# Fitting a nanobody to the strands of a cupredoxin-like protein

Exposed β-strands pose a mixed chemical problem: their backbones offer hydrogen bonds with strict geometry, while their side chains can put charged and oily groups side by side. This site, on an EfeO-type cupredoxin-like domain-containing protein from Nocardioides, sets glutamates among isoleucines and phenylalanines.

Target sequence: MALICLVGAALSACGTDDGSDGGSDGDQGSEEPVVVQITFEDGEVEPNGDRIEVGAGQPIDFEITADEPGAIHIHSDPEEEITYEAGTRTFEIEIARPGVVEVESHNLDQVIVQLEVK

Starting nanobody: QVQLVESGGGLVQAGGSLRLSCAASGSNFEKYDMGWYRQAPGKERELVAAISSGGRIKYYADSVKGRFTISRDNAKNTVYLQMNSLKPEDTAVYYCAAIDPDTLEYYWGQGTQVTVSS

Structure prediction before any mutation:
């Protein structure tokens, strides 16, 4: 008569997260800026249509490097335009409303990036 | 055409604050990108801060970041520069500028003197 008792001490050690798997709470969208690097050279712009996710109200830095003056158009609500000069400048923006916001070159009539605001 | 009149300059001790105002006359103020430039004696005019037509995109020169705040009130056709923690190096004539994003033409005010004593 051999009785094998398997004592499975299952430690229900959950992962390091507590019951709020909303680890997305409080650490998204408002503290670290998203840097968008934009380059204008020889009548061309980069990026050329990239999609970038940002949080509603999250700071966004447009680091614009250009070989000549120009303007960009932001299809937010309300819409915005801002001008830049030759050289490198960083512009600060926040977008409060969720949605897709196109950023386009006014001079080139091209979409630079699409900001997916969540 | 737009006409710009600056005010709020003066003499202030280092560490002090001033608020510059730029009143625009004309029906198209909300079209223009706005900026504050400064020129110290013997130096070239430099951009200090800029603000987009809708007021949500801003630029600051590295030398003034965290100390200066640009804002605009489109209902009052006015742009402001709040200058805090002023340093003797901020001594200059400050000029308001409006930039047409379609033509990249600049319209200038006459300037206001800011003098920061040590």
């Amino acid at each position: 008569m051999a009785l094998i008792c398997l004592v499975g001490a299952a430690l229900s050690a959950c992962g390091t997260d507590d019951g709020s798997d909303g680890g997305s709470d409080g650490d998204q969208g408002s503290e670290e800026p998203v840097v968008v690097q934009i380059t204008f050279e020889d009548g061309e712009v980069e990026p050329n249509g990239d999609r970038i996710e940002v949080g509603a109200g999250q700071p966004i830095d447009f680091e614009i490097t250009a070989d000549e003056p120009g303007a960009i158009h932001i299809h937010s609500d309300p819409e915005e335009e801002i001008t830049y000069e030759a050289g490198t400048r960083t512009f600060e923006i926040e977008i409060a409303r969720p949605g897709v916001v196109e950023v386009e070159s006014h001079n080139l009539d091209q979409v630079i990036v699409q900001l997916e605001v969540k | 055409q737009v006409q710009l009149v600056e005010s709020g300059g003066g003499l202030v001790q280092a560490g002090g604050s001033l608020r510059l105002s730029c009143a625009a006359s004309g029906s198209n103020f909300e079209k223009y990108d706005m900026g504050w430039y400064r020129q110290a004696p013997g130096k070239e005019r430099e951009l200090v801060a800029a603000i987009s037509s809708g007021g949500r995109i801003k630029y600051y020169a590295d030398s003034v970041k965290g100390r200066f705040t640009i804002s605009r009130d489109n209902a009052k056709n006015t742009v402001y520069l709040q200058m805090n923690s002023l340093k003797p190096e901020d001594t200059a004539v400050y000029y308001c500028a409006a930039i047409d994003p379609d033509t990249l033409e600049y319209y200038w005010g006459q300037g206001t003197q800011v003098t920061v004593s040590s």

All structures and outcomes here are computed, and none has been tested in the laboratory. Numbering runs sequentially along each chain, without an antibody scheme.

Initially, the binder's CDR2 loop makes backbone hydrogen bonds with target Glu80, Glu81 and Glu92, while CDR1 and CDR3 meet around target Thr83. Each variant is built from and compared with the incumbent, the best design so far. Its replacements carry forward only if it becomes the new incumbent.

## Along the target's acidic stretch

Problem: What does S52K do in CDR2?

Solution: S52K is predicted to weaken binding. Binder Ser52 hydrogen-bonds to target Glu80 and rests against Ile82. Lysine might seem a natural partner for glutamate, but the nanobody adopts another pose, with Lys52 against target Leu11. The long side chain probably does not fit the original arrangement.

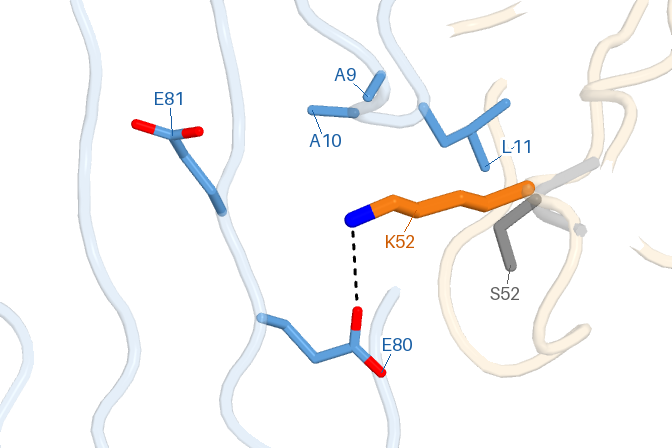
S52K near target Leu11, Glu80 and Glu81, with the old binder overlaid on the new pose (old side chain gray, new orange, target residues blue). Dashes in these pictures mark polar contacts in a single prediction; the text counts only contacts that most of the models share.

Problem: How does I99V fare in CDR3?

Solution: I99V leaves predicted binding about the same, so the incumbent stays. Both side chains lie against target Thr83, suggesting that isoleucine's extra carbon adds little.

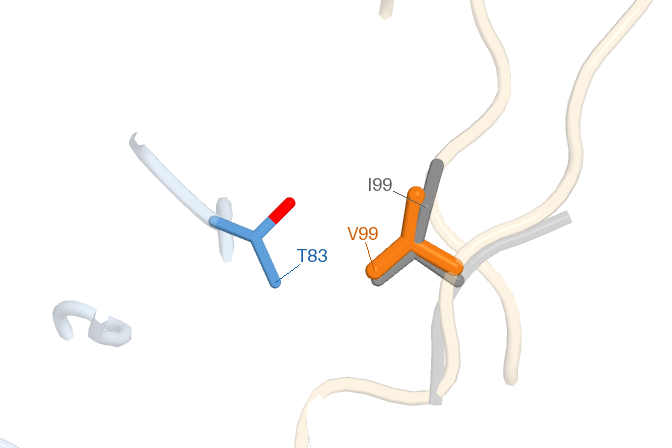
I99V beside target Thr83.

Problem: What happens with arginine in CDR2, as S52R?

Solution: S52R is predicted to weaken binding greatly. Where serine meets target Glu80 and Ile82, arginine leaves the nanobody without a reliable placement. Size seems to matter more here than complementary charge.

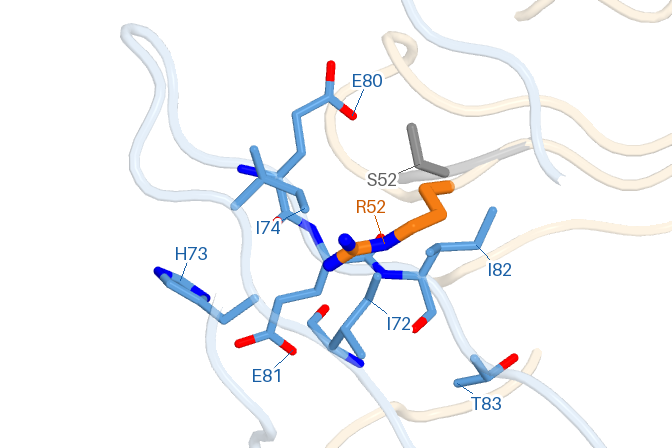
S52R overlaid on the earlier pose, near target Ile74, Glu80 and Ile82.

Problem: What follows from Y106V in CDR3?

Solution: Y106V is predicted to weaken binding. Binder Tyr106 hydrogen-bonds to target Glu85, whereas valine, short and without a hydroxyl, finds no lasting contact. Binder Ser52 also loses its packing against target Ile82.

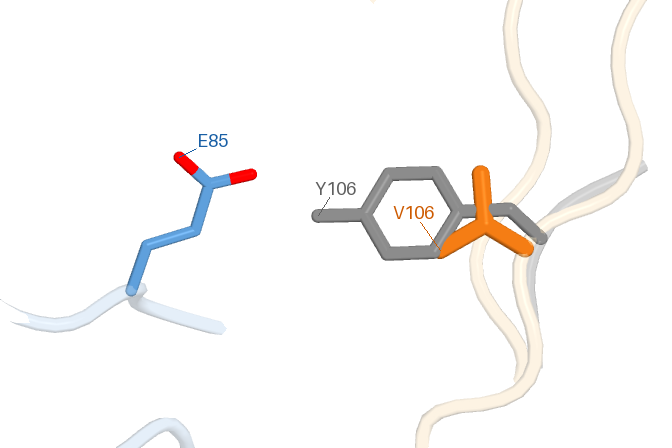
Y106V with target Glu85.

Problem: How does G55M/I99L, spanning CDR2 and CDR3, perform?

Solution: A large weakening is predicted for G55M/I99L. In the incumbent, Gly55 grazes target Glu80 and Ile99 lies against target Thr83, but the variant has no dependable bound arrangement. Lost glycine flexibility or leucine's different branching could be responsible, and the pair does not separate them.

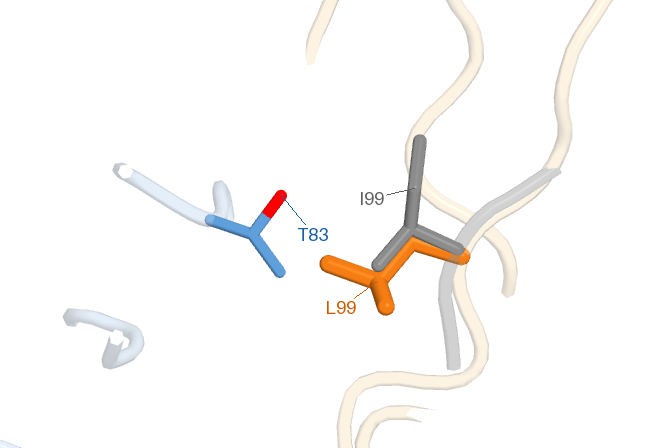
I99L overlaid on the earlier pose, beside target Thr83.

## Around target Phe91

Problem: What is the effect of Y59R in CDR2?

Solution: Y59R is predicted to weaken binding sharply. Binder Tyr59 lies against target Arg89 and Phe91, and no convincing complex emerges with arginine. Losing the ring and bringing two positive charges together are both plausible causes.

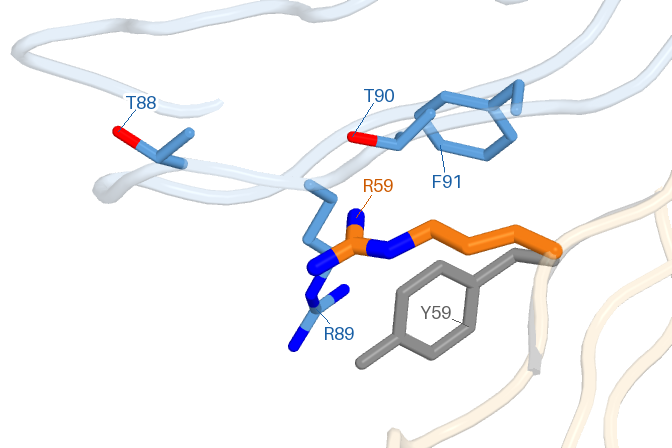
Y59R overlaid on the earlier pose, near target Arg89 and Phe91.

Problem: What does I57M change in the same loop?

Solution: I57M is predicted to strengthen binding and becomes the incumbent. Binder Ile57 contacts target Ile74, Ile82, Phe91 and Ile93. Methionine keeps these and adds Phe62, probably because its longer, flexible chain reaches further into this hydrophobic cluster. Elsewhere, binder Leu104 gains contact with target Thr83, while framework Tyr37 loses its hydrogen bond to target Glu85.

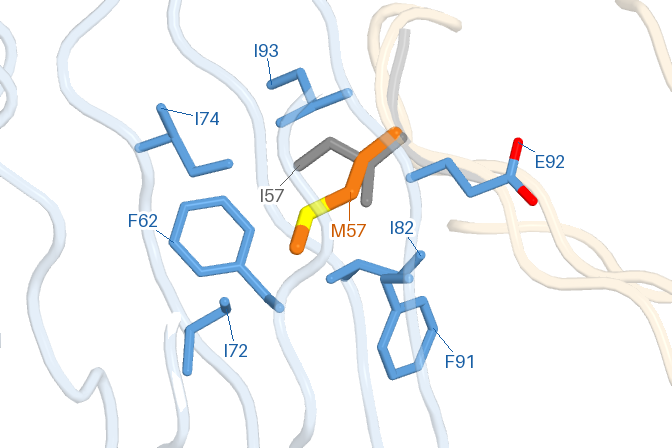
I57M among target Phe62, Ile74, Ile82, Phe91 and Ile93.

## The target's flanking loops

Problem: What comes of G54F/L104T, in CDR2 and CDR3?

Solution: G54F/L104T is predicted to weaken binding. Binder Phe54 keeps glycine's backbone bond to target Glu80 and adds packing against Pro78 and Glu80. Thr104, however, gives up leucine's contacts with target Pro69, Gly70 and Thr83. Binder Arg56 gains contacts while Asp33 and Leu47 lose some, and neither replacement can be blamed alone.

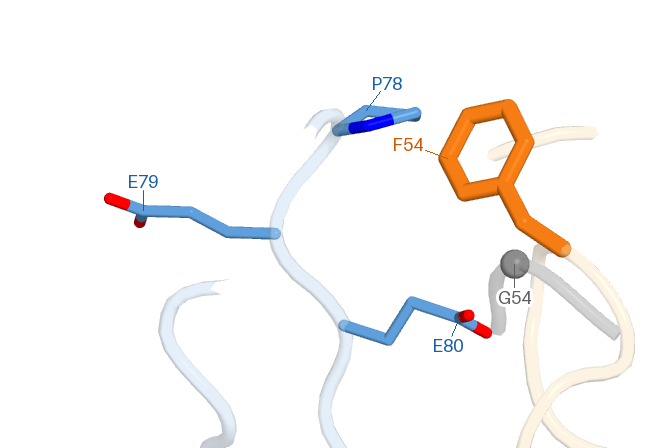
G54F beside target Pro78, Glu79 and Glu80.

Problem: How does the single replacement L104A behave?

Solution: With L104A, predicted binding weakens greatly. Alanine holds none of leucine's contacts with target Pro69, Gly70 and Thr83. Threonine also loses them, so this patch appears to need a nonpolar side chain with some reach.

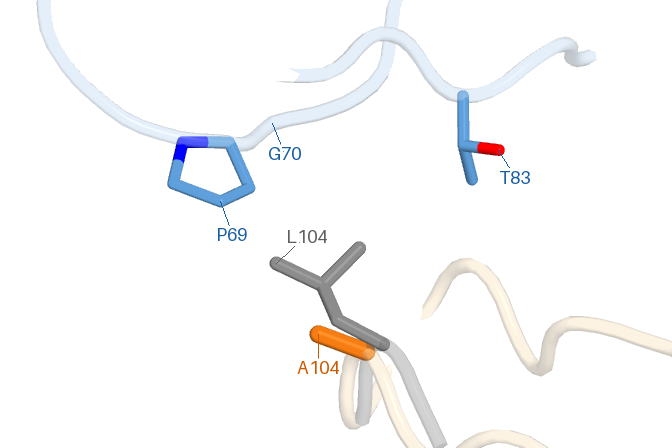
L104A with target Pro69, Gly70 and Thr83.

## CDR1 and target Thr83

Problem: What results from D33E?

Solution: D33E is predicted to weaken binding. Like aspartate, binder Glu33 hydrogen-bonds to the backbone and side chain of target Thr83 and touches Ile82, but it no longer packs against Thr83. Binder Asp102 loses its bond to target His106, although binder Arg56 gains one to the backbone of target Asp77. The extra methylene may disturb a close fit.

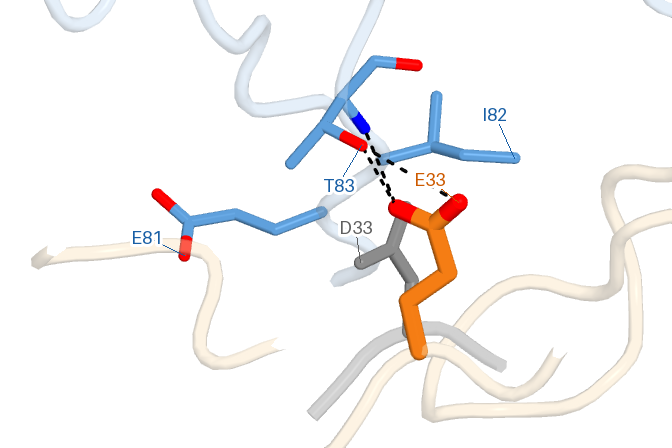
D33E beside target Glu81, Ile82 and Thr83.

Problem: And D33H?

Solution: Weaker binding is predicted for D33H. Histidine retains aspartate's contacts with target Ile82 and Thr83, and binder Tyr37 regains its bond to target Glu85. The contacts do not explain this result.

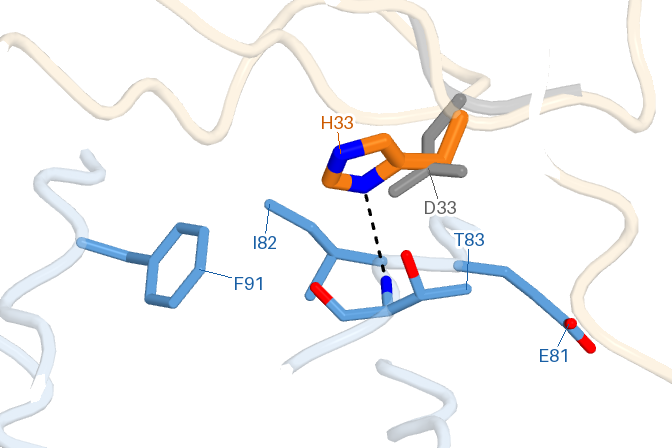
D33H near target Ile82, Thr83 and Phe91.

## The CDR2 face

Problem: What does M57R do?

Solution: M57R is predicted to weaken binding severely. Binder Met57 sits among target Phe62, Ile74, Ile82, Phe91 and Ile93, whereas the arginine variant cannot be placed with confidence. Burying a charge among these nonpolar groups is probably too costly.

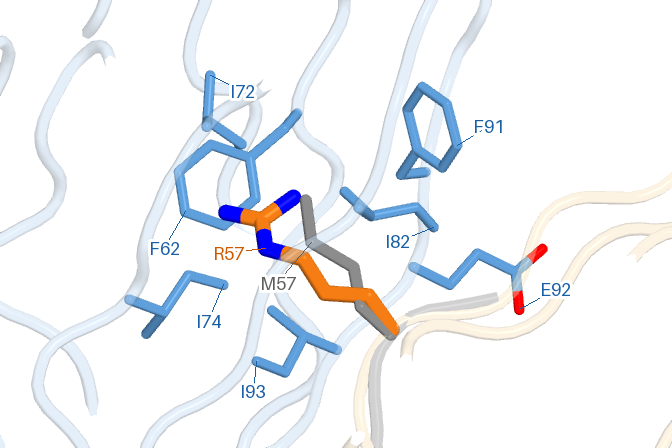
M57R overlaid on the earlier pose, among target Phe62, Ile74, Ile82, Phe91 and Ile93.

Problem: How does I51G/G55Y compare with the incumbent?

Solution: I51G/G55Y is predicted to weaken binding by a wide margin. Binder position 51 only brushes target Ile82 before and after, while Tyr55 loses glycine's backbone bond to target Glu80. Binder Ser53 also loses a bond to the target's Glu81 backbone, and binder Asp33 its packing against target Thr83. Either replacement might reshape the loop.

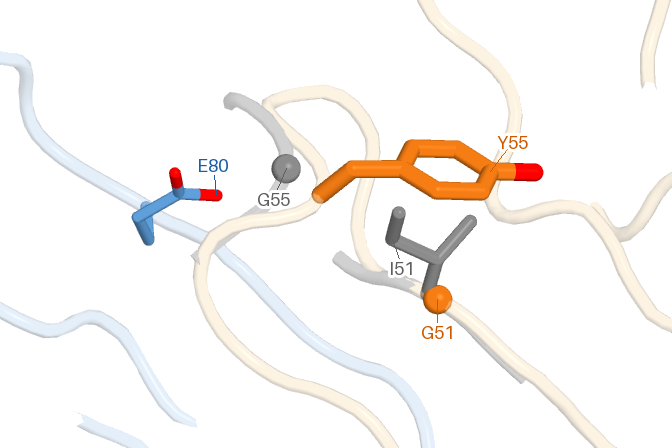
I51G/G55Y with target Glu80.

Problem: What difference does S53T make?

Solution: S53T is predicted to strengthen binding, and it joins I57M in the incumbent. Threonine preserves serine's hydrogen bonds to the backbone of target Glu81 and also packs against that residue, plausibly through its added methyl group. Binder Ser52 and Pro101 gain packing against target Glu80 and Thr83, respectively.

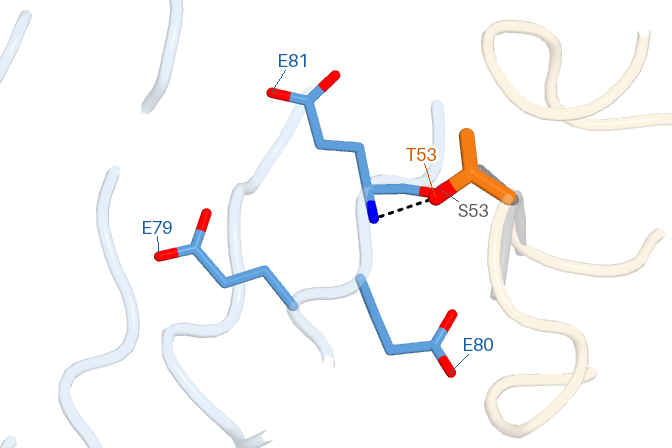
S53T beside target Glu79, Glu80 and Glu81.

Problem: What happens with S52G?

Solution: Predicted binding is essentially unchanged by S52G, and the incumbent keeps serine. Glycine gives up the hydrogen bond to target Glu80 and only skims Glu80, Glu81 and Ile82. Binder Arg56 stops packing against target Glu80, but binder Met57 gains packing and a backbone bond there, which may compensate.

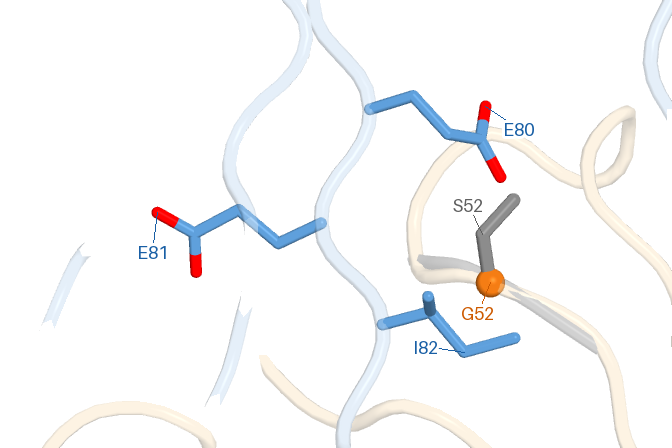
S52G near target Glu80, Glu81 and Ile82.

## Where CDR1 meets CDR2

Problem: How does an amide fare in CDR1, as D33N?

Solution: D33N is predicted to weaken binding. Asparagine still lies against target Ile82 and Thr83 and bonds to the backbones of Glu81 and Thr83, but lacks aspartate's bond to the Thr83 side chain. Binder Pro101 also loses contact with Thr83. A looser hold on this target residue may be the cause.

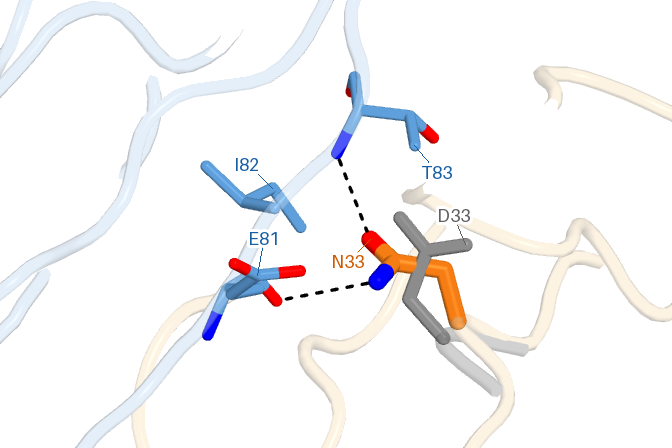
D33N beside target Glu81, Ile82 and Thr83.

Problem: What does D33S/S52G do?

Solution: D33S/S52G is predicted to strengthen binding and becomes the incumbent. Binder Ser33 keeps aspartate's contacts with target Ile82 and Thr83, hydrogen bonds included. Gly52 again gives up serine's contacts as binder Met57 engages target Glu80, and binder Leu104 leaves target Thr83. Since S52G alone makes little difference, the gain may come from a small, uncharged residue at position 33 near an acidic surface. D33S is not tested alone, however, and may depend on its partner.

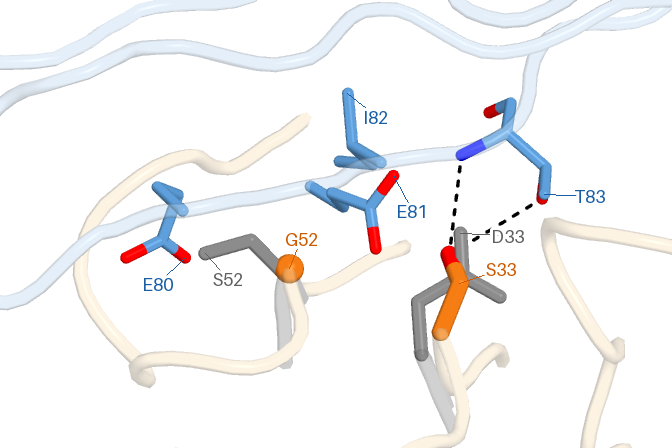
D33S/S52G with target Glu80, Glu81, Ile82 and Thr83.

## The whole interface

The best design overall is D33S/S52G/S53T/I57M, predicted to bind far more strongly than the starting nanobody.

Final sequence: QVQLVESGGGLVQAGGSLRLSCAASGSNFEKYSMGWYRQAPGKERELVAAIGTGGRMKYYADSVKGRFTISRDNAKNTVYLQMNSLKPEDTAVYYCAAIDPDTLEYYWGQGTQVTVSS

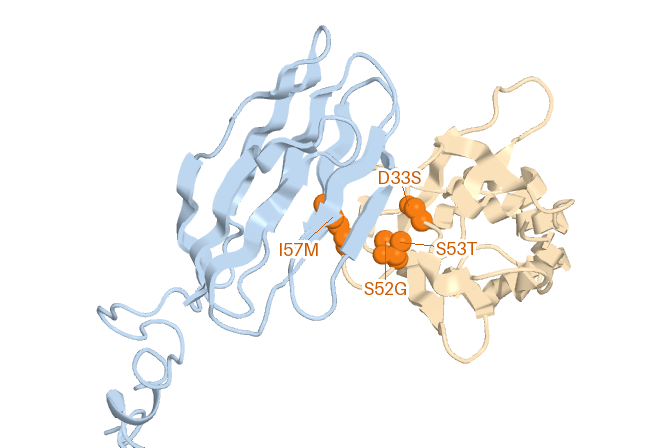
The final complex, with the target pale blue, the binder pale orange and side chains that differ from the start as orange spheres.

The predictions favor a CDR2 whose backbone bonds to target Glu80, Glu81 and Glu92, with methionine at binder position 57 reaching the hydrophobic cluster. Nearby on the binder, they favor threonine at 53, a very small residue at 52, and Tyr59 against target Arg89 and Phe91. At binder position 33, serine paired with Gly52 does best, hydrogen-bonding to both the backbone and side chain of target Thr83. In CDR3, they favor Leu104 against target Pro69 and Gly70, Tyr106 bonded to target Glu85, and either isoleucine or valine at 99.

Despite the site's acidity, the predictions argue against long, positively charged side chains at binder positions 52, 57 and 59. They also disfavor glutamate, histidine or asparagine at 33 and short side chains at 104 or 106. Keeping binder Gly54 and Gly55 looks prudent, although the evidence for both comes only from paired replacements.